# Substitutions in a minibinder against dihydroneopterin aldolase

The target is dihydroneopterin aldolase from Betaproteobacteria.

Target sequence: MSFEFIPRRQKAPPLDIIFIKGLKCETTLGVYDWERVSLRPVLLDLEIGSASNESFEHDSAKGLMNYDSISKRLTAALTTLHYKTVERLAEHVAQIVLDEFHAPYVKVTVGKPAAVKNAAMVGVTIERRVP

Starting binder sequence: GEEDEEEFERLMAEMNAAMEAAEAAGLGKLVESGKAQLEVVKKMKTMREPRDLLEKVLPSFKADFAFYLKYILPNQ

Modelled complex:
Amino acid sequence: MSFEFIPRRQKAPPLDIIFIKGLKCETTLGVYDWERVSLRPVLLDLEIGSASNESFEHDSAKGLMNYDSISKRLTAALTTLHYKTVERLAEHVAQIVLDEFHAPYVKVTVGKPAAVKNAAMVGVTIERRVP
Amino acid sequence: GEEDEEEFERLMAEMNAAMEAAEAAGLGKLVESGKAQLEVVKKMKTMREPRDLLEKVLPSFKADFAFYLKYILPNQ
């Protein structure tokens, strides 16, 4: 009786990852009325797939993922957002990076103040890619 | 009741002390946030509801303050 080997599905080529760590933002976040009357601090970590190798192959700005533009856009967006959950906030952040900056992939971590004793921070990490 | 009023006064004293500490740390936005949160508390008509809200507001304000001290203010 012969055994047929089924090859594994070929994965997409690896992406080079750029990152922004510890991006300091303020946003309205929470379900309670008293949480919704002010901004509170959060930290964002972003790992973003490169859509082009141009800036890795040439010493030029062509194809360069702009850390400054991404940081400014997210900082501004968070001041206008008022999600109830950190999960929905993270989804919105990921969608901005994928849609407006045309990234094929993003990993977003949102850290927020923890009211629980002995925890300095709580939050969520999500990974999203262009369908 | 009287126990609710005493607890409310205690929580208010802690909240005011935390806001004073935040102001001394240069966190004017956080102080304004705390004032806005207290306005929501003050809209309560019965002492039970204001005490219940403040029991949640105070720890959240302190967590925000600690977060600013640890993660936001360094290298500002």
């Amino acid at each position: 009786m012969s055994f047929e080997f089924i090859p594994r599905r070929q994965k997409a080529p690896p992406l080079d990852i750029i990152f922004i760590k510890g991006l300091k933002c303020e946003t309205t976040l929470g379900v309670y009325d008293w949480e919704r009357v002010s901004l509170r601090p959060v930290l964002l970590d972003l790992e973003i797939g490169s859509a082009s190798n141009e800036s890795f192959e040439h010493d030029s700005a062509k194809g360069l993922m702009n850390y400054d533009s991404i940081s400014k856009r997210l900082t501004a967006a968070l001041t206008t957002l008022h999600y109830k959950t950190v999960e929905r906030l993270a989804e919105h952040v990921a969608q901005i990076v994928l849609d407006e900056f045309h990234a094929p992939y993003v990993k977003v971590t949102v850290g927020k103040p923890a009211a629980v004793k002995n925890a300095a921070m709580v939050g969520v990490t999500i990974e999203r890619r262009v369908p | 009741g009287e126990e609710d009023e005493e607890e409310f006064e205690r929580l208010m004293a802690e909240m005011n002390a935390a806001m004073e500490a935040a102001e001394a740390a240069g966190l004017g936005k956080l102080v304004e946030s705390g004032k806005a949160q207290l306005e929501v508390v003050k809209k309560m008509k019965t002492m039970r509801e204001p005490r219940d809200l403040l029991e949640k507001v105070l720890p959240s304000f302190k967590a925000d303050f600690a977060f600013y001290l640890k993660y936001i203010l360094p290298n500002q």

All structures are predicted, and every effect on binding is computed from them rather than measured.

## Around target Trp34

The first mutant carries the binder substitution Gln37Pro and is predicted to bind less readily than the starting design. Gln37, in helix 2, rests against target Trp34, whereas the proline mutant cannot be placed reliably on the target. Proline lacks the backbone amide hydrogen that a helix needs, so it may distort this part of the binding surface.

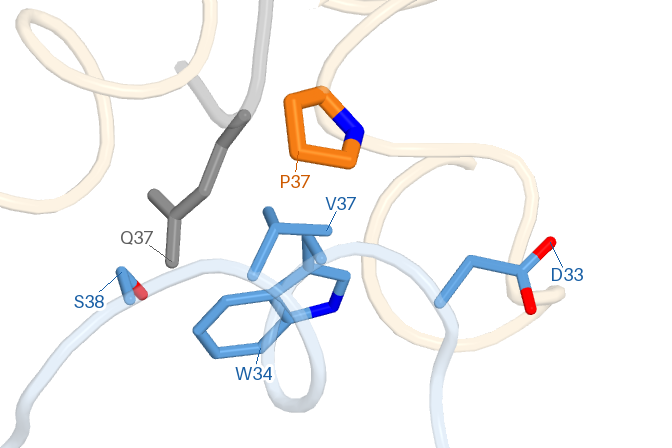
Gln37Pro near target Trp34 and Ser38, with the old side chain in gray, the new one in orange and the target's residues in blue. Only one of the repeated predictions is pictured each time, with dashes for its possible hydrogen bonds; only those that persist from model to model count as bonds in the text.

With Leu53Ile, in helix 3, the binder is expected to bind about as tightly as before. Both isomers touch target Trp34, which suggests that the position of the side-chain branch matters little here. The starting design remains the running best.

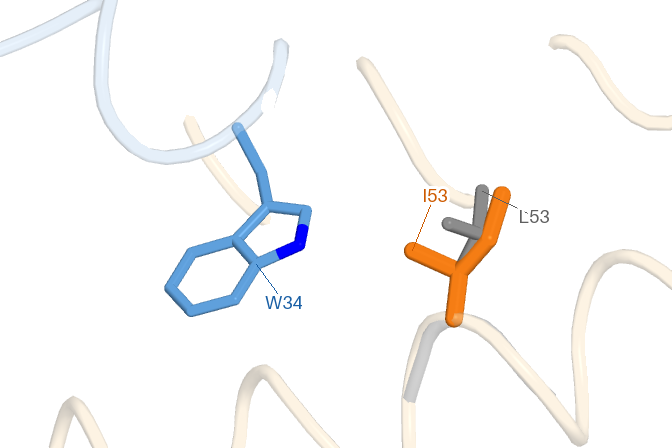
Leu53Ile beside target Trp34.

Combining Ala36Tyr and Lys56Ile is predicted to hurt binding. In the running best, Ala36 of helix 2 meets target Val37 and Lys56 of helix 3 lies against target Trp34; the mutant gives no dependable binding geometry. Tyrosine may be too large for the alanine's place, or isoleucine a poor replacement for the long, flexible lysine, but their effects cannot be separated. Neither is kept.

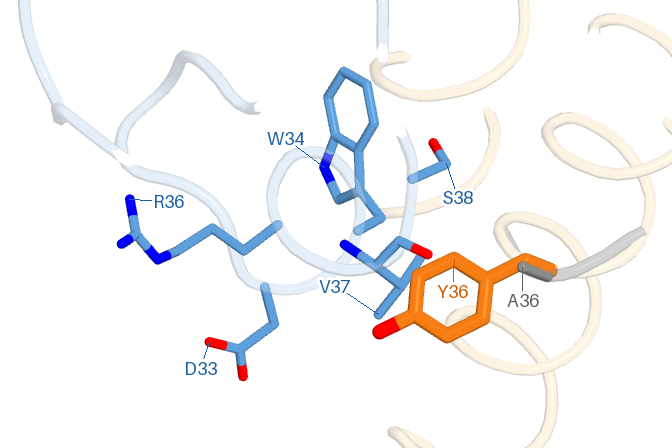
Ala36Tyr, laid onto the earlier design's pose, near target Trp34, Arg36 and Val37.

## Target Lys24 to Glu26 and the strand around Pro41

The computed effect of Lys29Arg together with Lys45Pro is favorable, and this mutant becomes the running best. In helix 2, Arg29 preserves the salt bridge that lysine makes with target Glu26. Binder position 45 lies in a loop and has no persistent target contact as either residue. Elsewhere, binder Asp64 adds packing against its salt-bridge partner, target Arg40. Arginine's broad guanidinium group may pair better with the carboxylate, and proline may stiffen the loop, but neither substitution is tested alone.

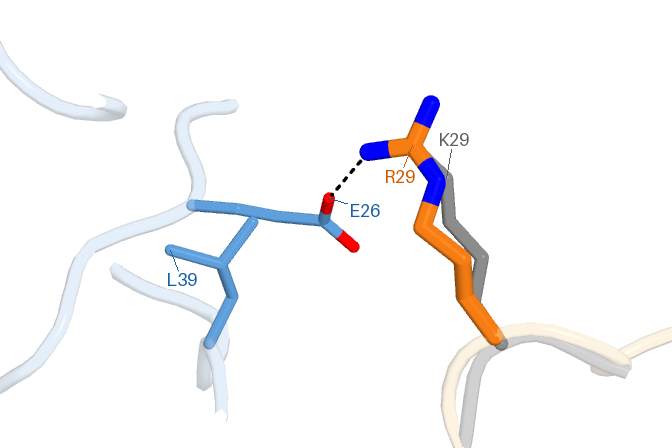
Lys29Arg with target Glu26 and Leu39.

Given Ile72Phe in helix 3, the binder is predicted to bind more readily. Isoleucine touches target Lys24 and Pro41 and makes a backbone hydrogen bond to Lys24. Phenylalanine gives up that bond but retains both packing partners and reaches target Cys25, while binder Tyr68 settles against target Glu26. The larger, flat ring plausibly covers these strands more fully. Phe72 joins the running best.

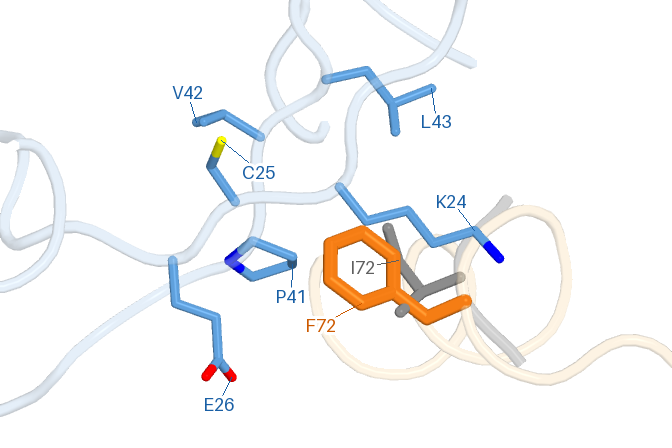
Ile72Phe among target Lys24, Cys25 and Pro41.

With Asp64Trp, also in helix 3, the binder is expected to bind far less tightly. Aspartate forms a salt bridge with target Arg40 and lies against Pro41. Tryptophan touches both, and target Trp34 as well, but cannot pair with the positive charge. Although binder Gln37 gains a hydrogen bond to target Ser38, binder Phe67 loses target Val42, Lys112 and Met121. The likely cost is a lost ion pair compounded by disturbed packing one helical turn away, and Asp64 stays.

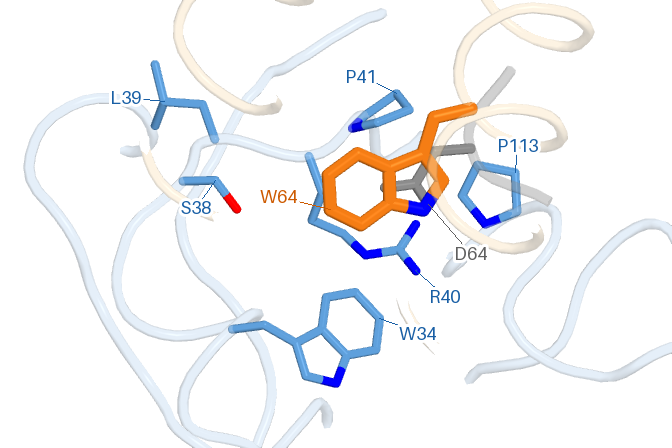
Asp64Trp with target Trp34, Arg40 and Pro41.

The Phe72Val substitution hurts modelled binding. Where the ring spans target Lys24, Cys25 and Pro41, valine only grazes Lys24. Binder Phe67 and Tyr71 both lose target Met121, and Phe67 also loses target Lys112. New contacts, including a hydrogen bond from binder Ser60 to target Arg40, apparently do not compensate. Valine seems too short for this site and is not retained.

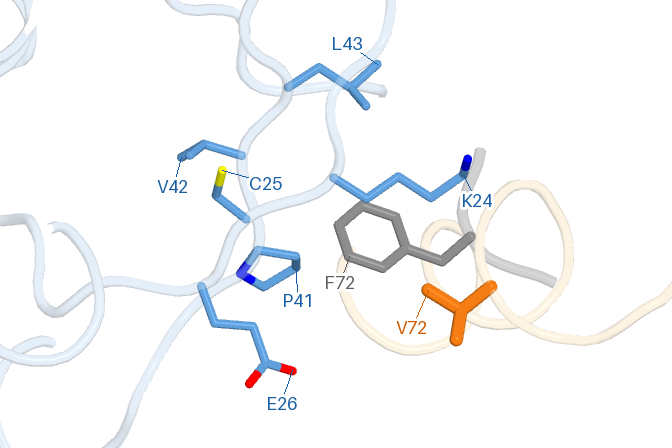
Phe72Val near target Lys24, Cys25 and Pro41.

## Along binder helix 3

The predicted effect of Leu53Phe combined with Tyr71Ala is strongly detrimental. Unlike leucine, Phe53 holds no lasting contact with target Trp34. Tyr71 covers target Leu43 and Met121, whereas alanine merely brushes target Lys24, and binder Phe72 also loses target Cys25. Uncovering two hydrophobic side chains is a plausible cause, although the phenylalanine at binder position 53 may share the responsibility. The running best is unchanged.

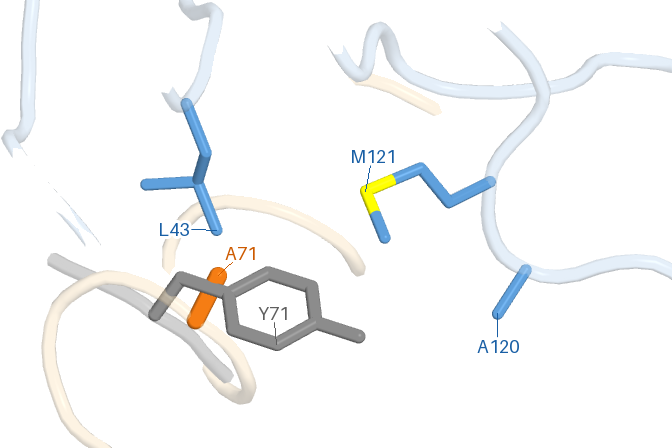
Tyr71Ala with target Leu43, Ala120 and Met121.

Carrying Phe72Leu, the binder is predicted to bind less readily. Leucine keeps target Lys24 and Pro41 and exchanges Cys25 for Leu43, so the contacts alone do not clearly explain the decline. Since isoleucine, valine and leucine all fall below phenylalanine, the site appears to reward the size or flatness of the ring beyond simple hydrophobicity. Phe72 stays.

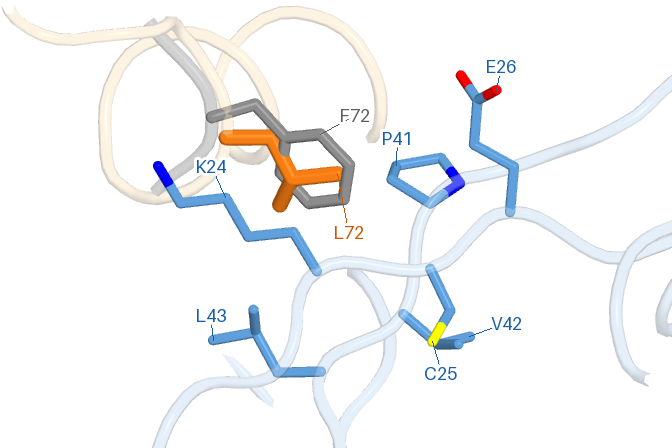
Phe72Leu among target Lys24, Cys25, Pro41 and Leu43.

With Tyr68Asn, the binder is expected to bind less tightly. Tyrosine hydrogen-bonds to target Glu26 and lies against both Glu26 and Pro41, while asparagine makes only marginal contact with Pro41. Its amide can donate a hydrogen bond, but probably cannot reach the carboxylate or replace the ring's surface. The running best keeps Tyr68.

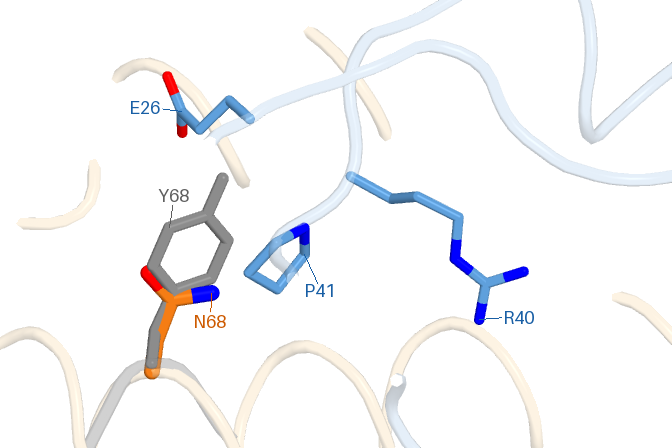
Tyr68Asn with target Glu26, Arg40 and Pro41.

## The target's Trp34 and Met121 patches

The Gln37Glu substitution in helix 2 is roughly neutral for predicted binding. Glutamate maintains the contact with target Trp34 and adds packing and a hydrogen bond to target Ser38. Its similar shape presumably preserves the fit, while the cost of removing water from a charged group may offset the new bond. It is not carried forward.

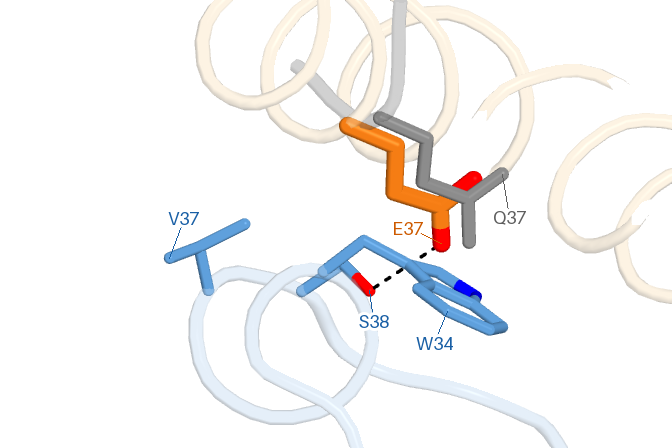
Gln37Glu beside target Trp34, Val37 and Ser38.

The computed effect of Tyr71Gln is detrimental. Glutamine leaves target Leu43 and Met121, the tyrosine's partners, and lies against target Lys24 instead. Binder Phe67 also loses target Val42 and Lys112, and binder Tyr68 loses its packing against target Glu26. This single substitution isolates the value of Tyr71, which is retained: a flexible polar amide seems poorly suited to that hydrophobic patch.

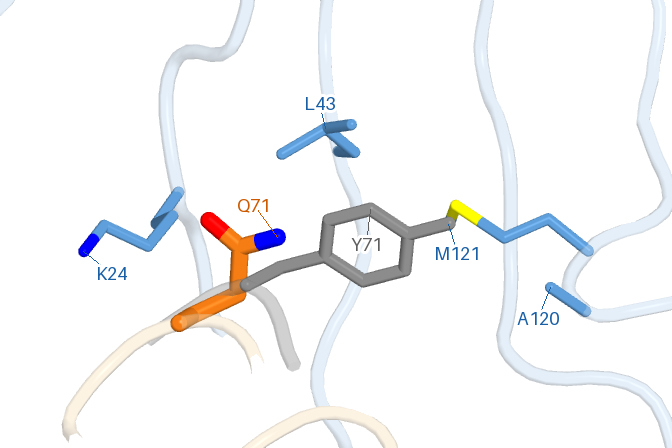
Tyr71Gln with target Lys24, Leu43 and Met121.

Given Leu53Gly in helix 3, the binder is predicted to bind more readily, and this mutant becomes the running best. Leucine rests on target Trp34, which glycine scarcely reaches. The gains appear in helix 2, where binder Gln37 hydrogen-bonds to target Ser38 and binder Val40 meets target Asp33, although binder Ala36 loses target Val37. Glycine usually destabilizes a helix, and its own contacts do not explain the improvement. Removing bulk, which the neutral isoleucine substitution does not do, may let the neighboring residues settle more closely around target Trp34.

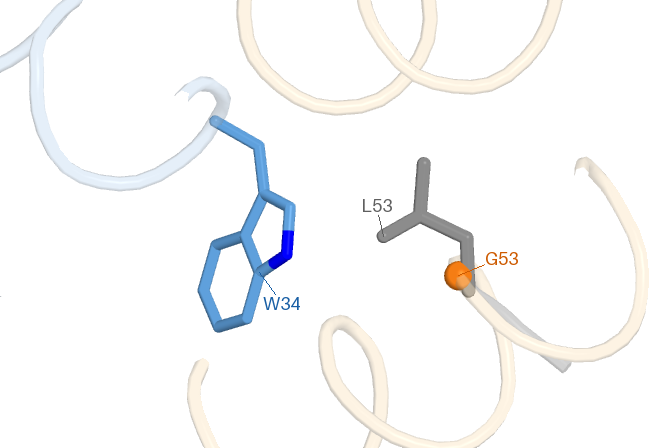
Leu53Gly beside target Trp34.

With Gln37Phe, the binder is expected to bind less tightly. Phenylalanine still touches target Trp34, but its side chain cannot hydrogen-bond to target Ser38. Binder Val40 loses target Asp33 and Trp34, and binder Lys56 loses a contact with target Tyr32 that is present in the running best. Given that glutamate is tolerated, the position seems to suit a slender polar side chain better than a bulky ring. Gln37 stays.

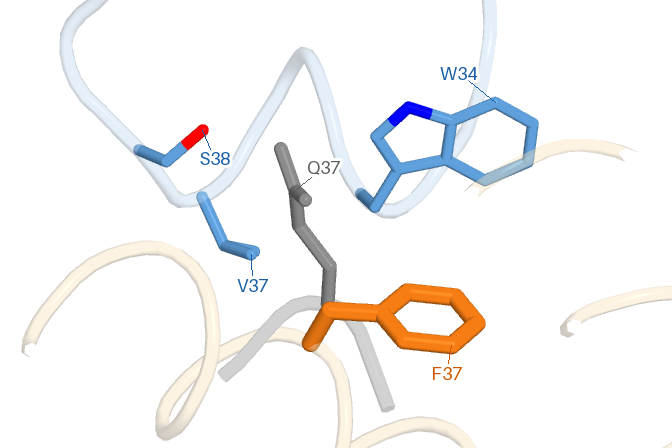
Gln37Phe with target Trp34, Val37 and Ser38.

Pairing Val41Met with Tyr71Ile hurts modelled binding, and neither is kept. Binder Val41, in helix 2, touches target Trp34 in the running best, whereas methionine finds no consistent partner. Ile71 retains the tyrosine's contacts with target Leu43 and Met121, and binder Phe72 gains a contact with target Val42 and a backbone hydrogen bond to target Lys24. The decline could reflect the lost tryptophan contact, the smaller surface of isoleucine, or both.

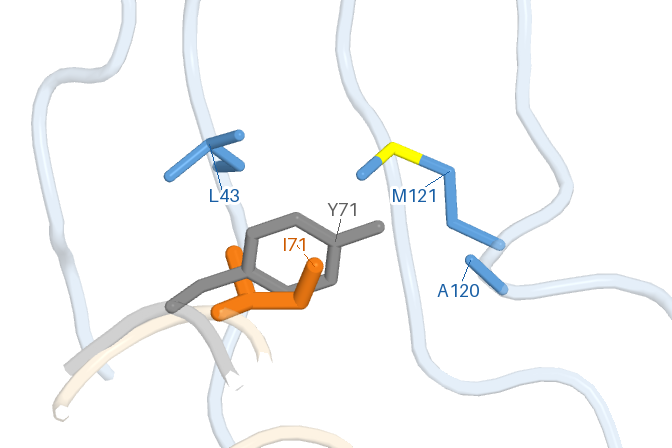
Tyr71Ile near target Leu43, Ala120 and Met121.

## The target loop from Pro113 to Ala115

The predicted effect of Ala63Thr, in helix 3, is detrimental. Alanine sits against target Ala115, while threonine contacts target Pro113 and Ala114 instead, and binder Phe72 picks up target Leu43. These exchanges offer no obvious explanation. The branched, polar threonine may fit the nonpolar loop less well, and it is also less favorable in a helix. Ala63 is retained.

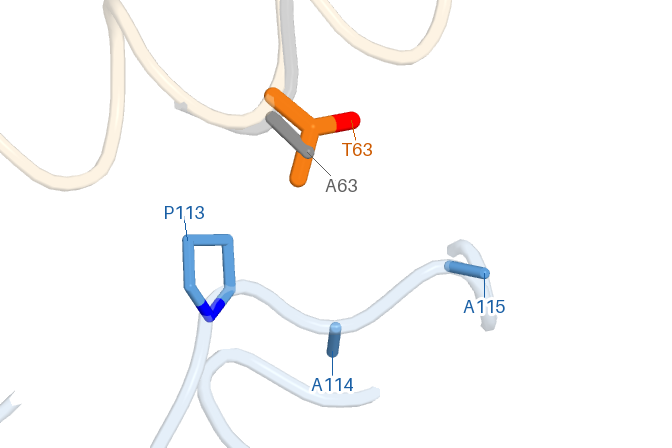
Ala63Thr with target Pro113, Ala114 and Ala115.

## The interface as a whole

The best design overall carries Lys29Arg, Lys45Pro, Leu53Gly and Ile72Phe. It is predicted to bind far better than the starting design, and its interface is modelled with confidence.

Final binder sequence: GEEDEEEFERLMAEMNAAMEAAEAAGLGRLVESGKAQLEVVKKMPTMREPRDGLEKVLPSFKADFAFYLKYFLPNQ

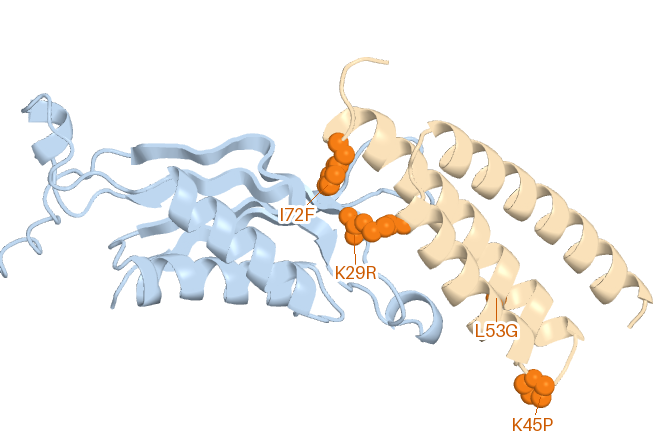
The whole final complex, with the target in pale blue, the binder in pale orange and the side chains that differ from the start as orange spheres.

The predictions favor an aromatic face on binder helix 3, laid across the target's strands. Binder Phe72 covers target Lys24 and Pro41, binder Tyr71 covers target Leu43 and Met121, and binder Tyr68 combines packing with a hydrogen bond to target Glu26. Binder Phe67 spans target Pro41 to Leu43, Lys112, Pro113 and Met121, although it is never substituted and its importance rests on contacts alone. Complementary charges flank this face, with binder Asp64 opposite target Arg40 and binder Arg29 opposite target Glu26. The advantage of Arg29 is seen only together with Pro45.

Around target Trp34, the favored design uses binder Gln37, Val40, Val41, Lys56, Val57 and Ser60. Binder position 37 does best with a polar side chain able to reach target Ser38, position 53 with glycine, and position 63, against target Ala115, with alanine rather than threonine. The predictions disfavor proline or phenylalanine at binder position 37, a bulky neutral ring in place of Asp64, and smaller, nonaromatic side chains at positions 68, 71 and 72.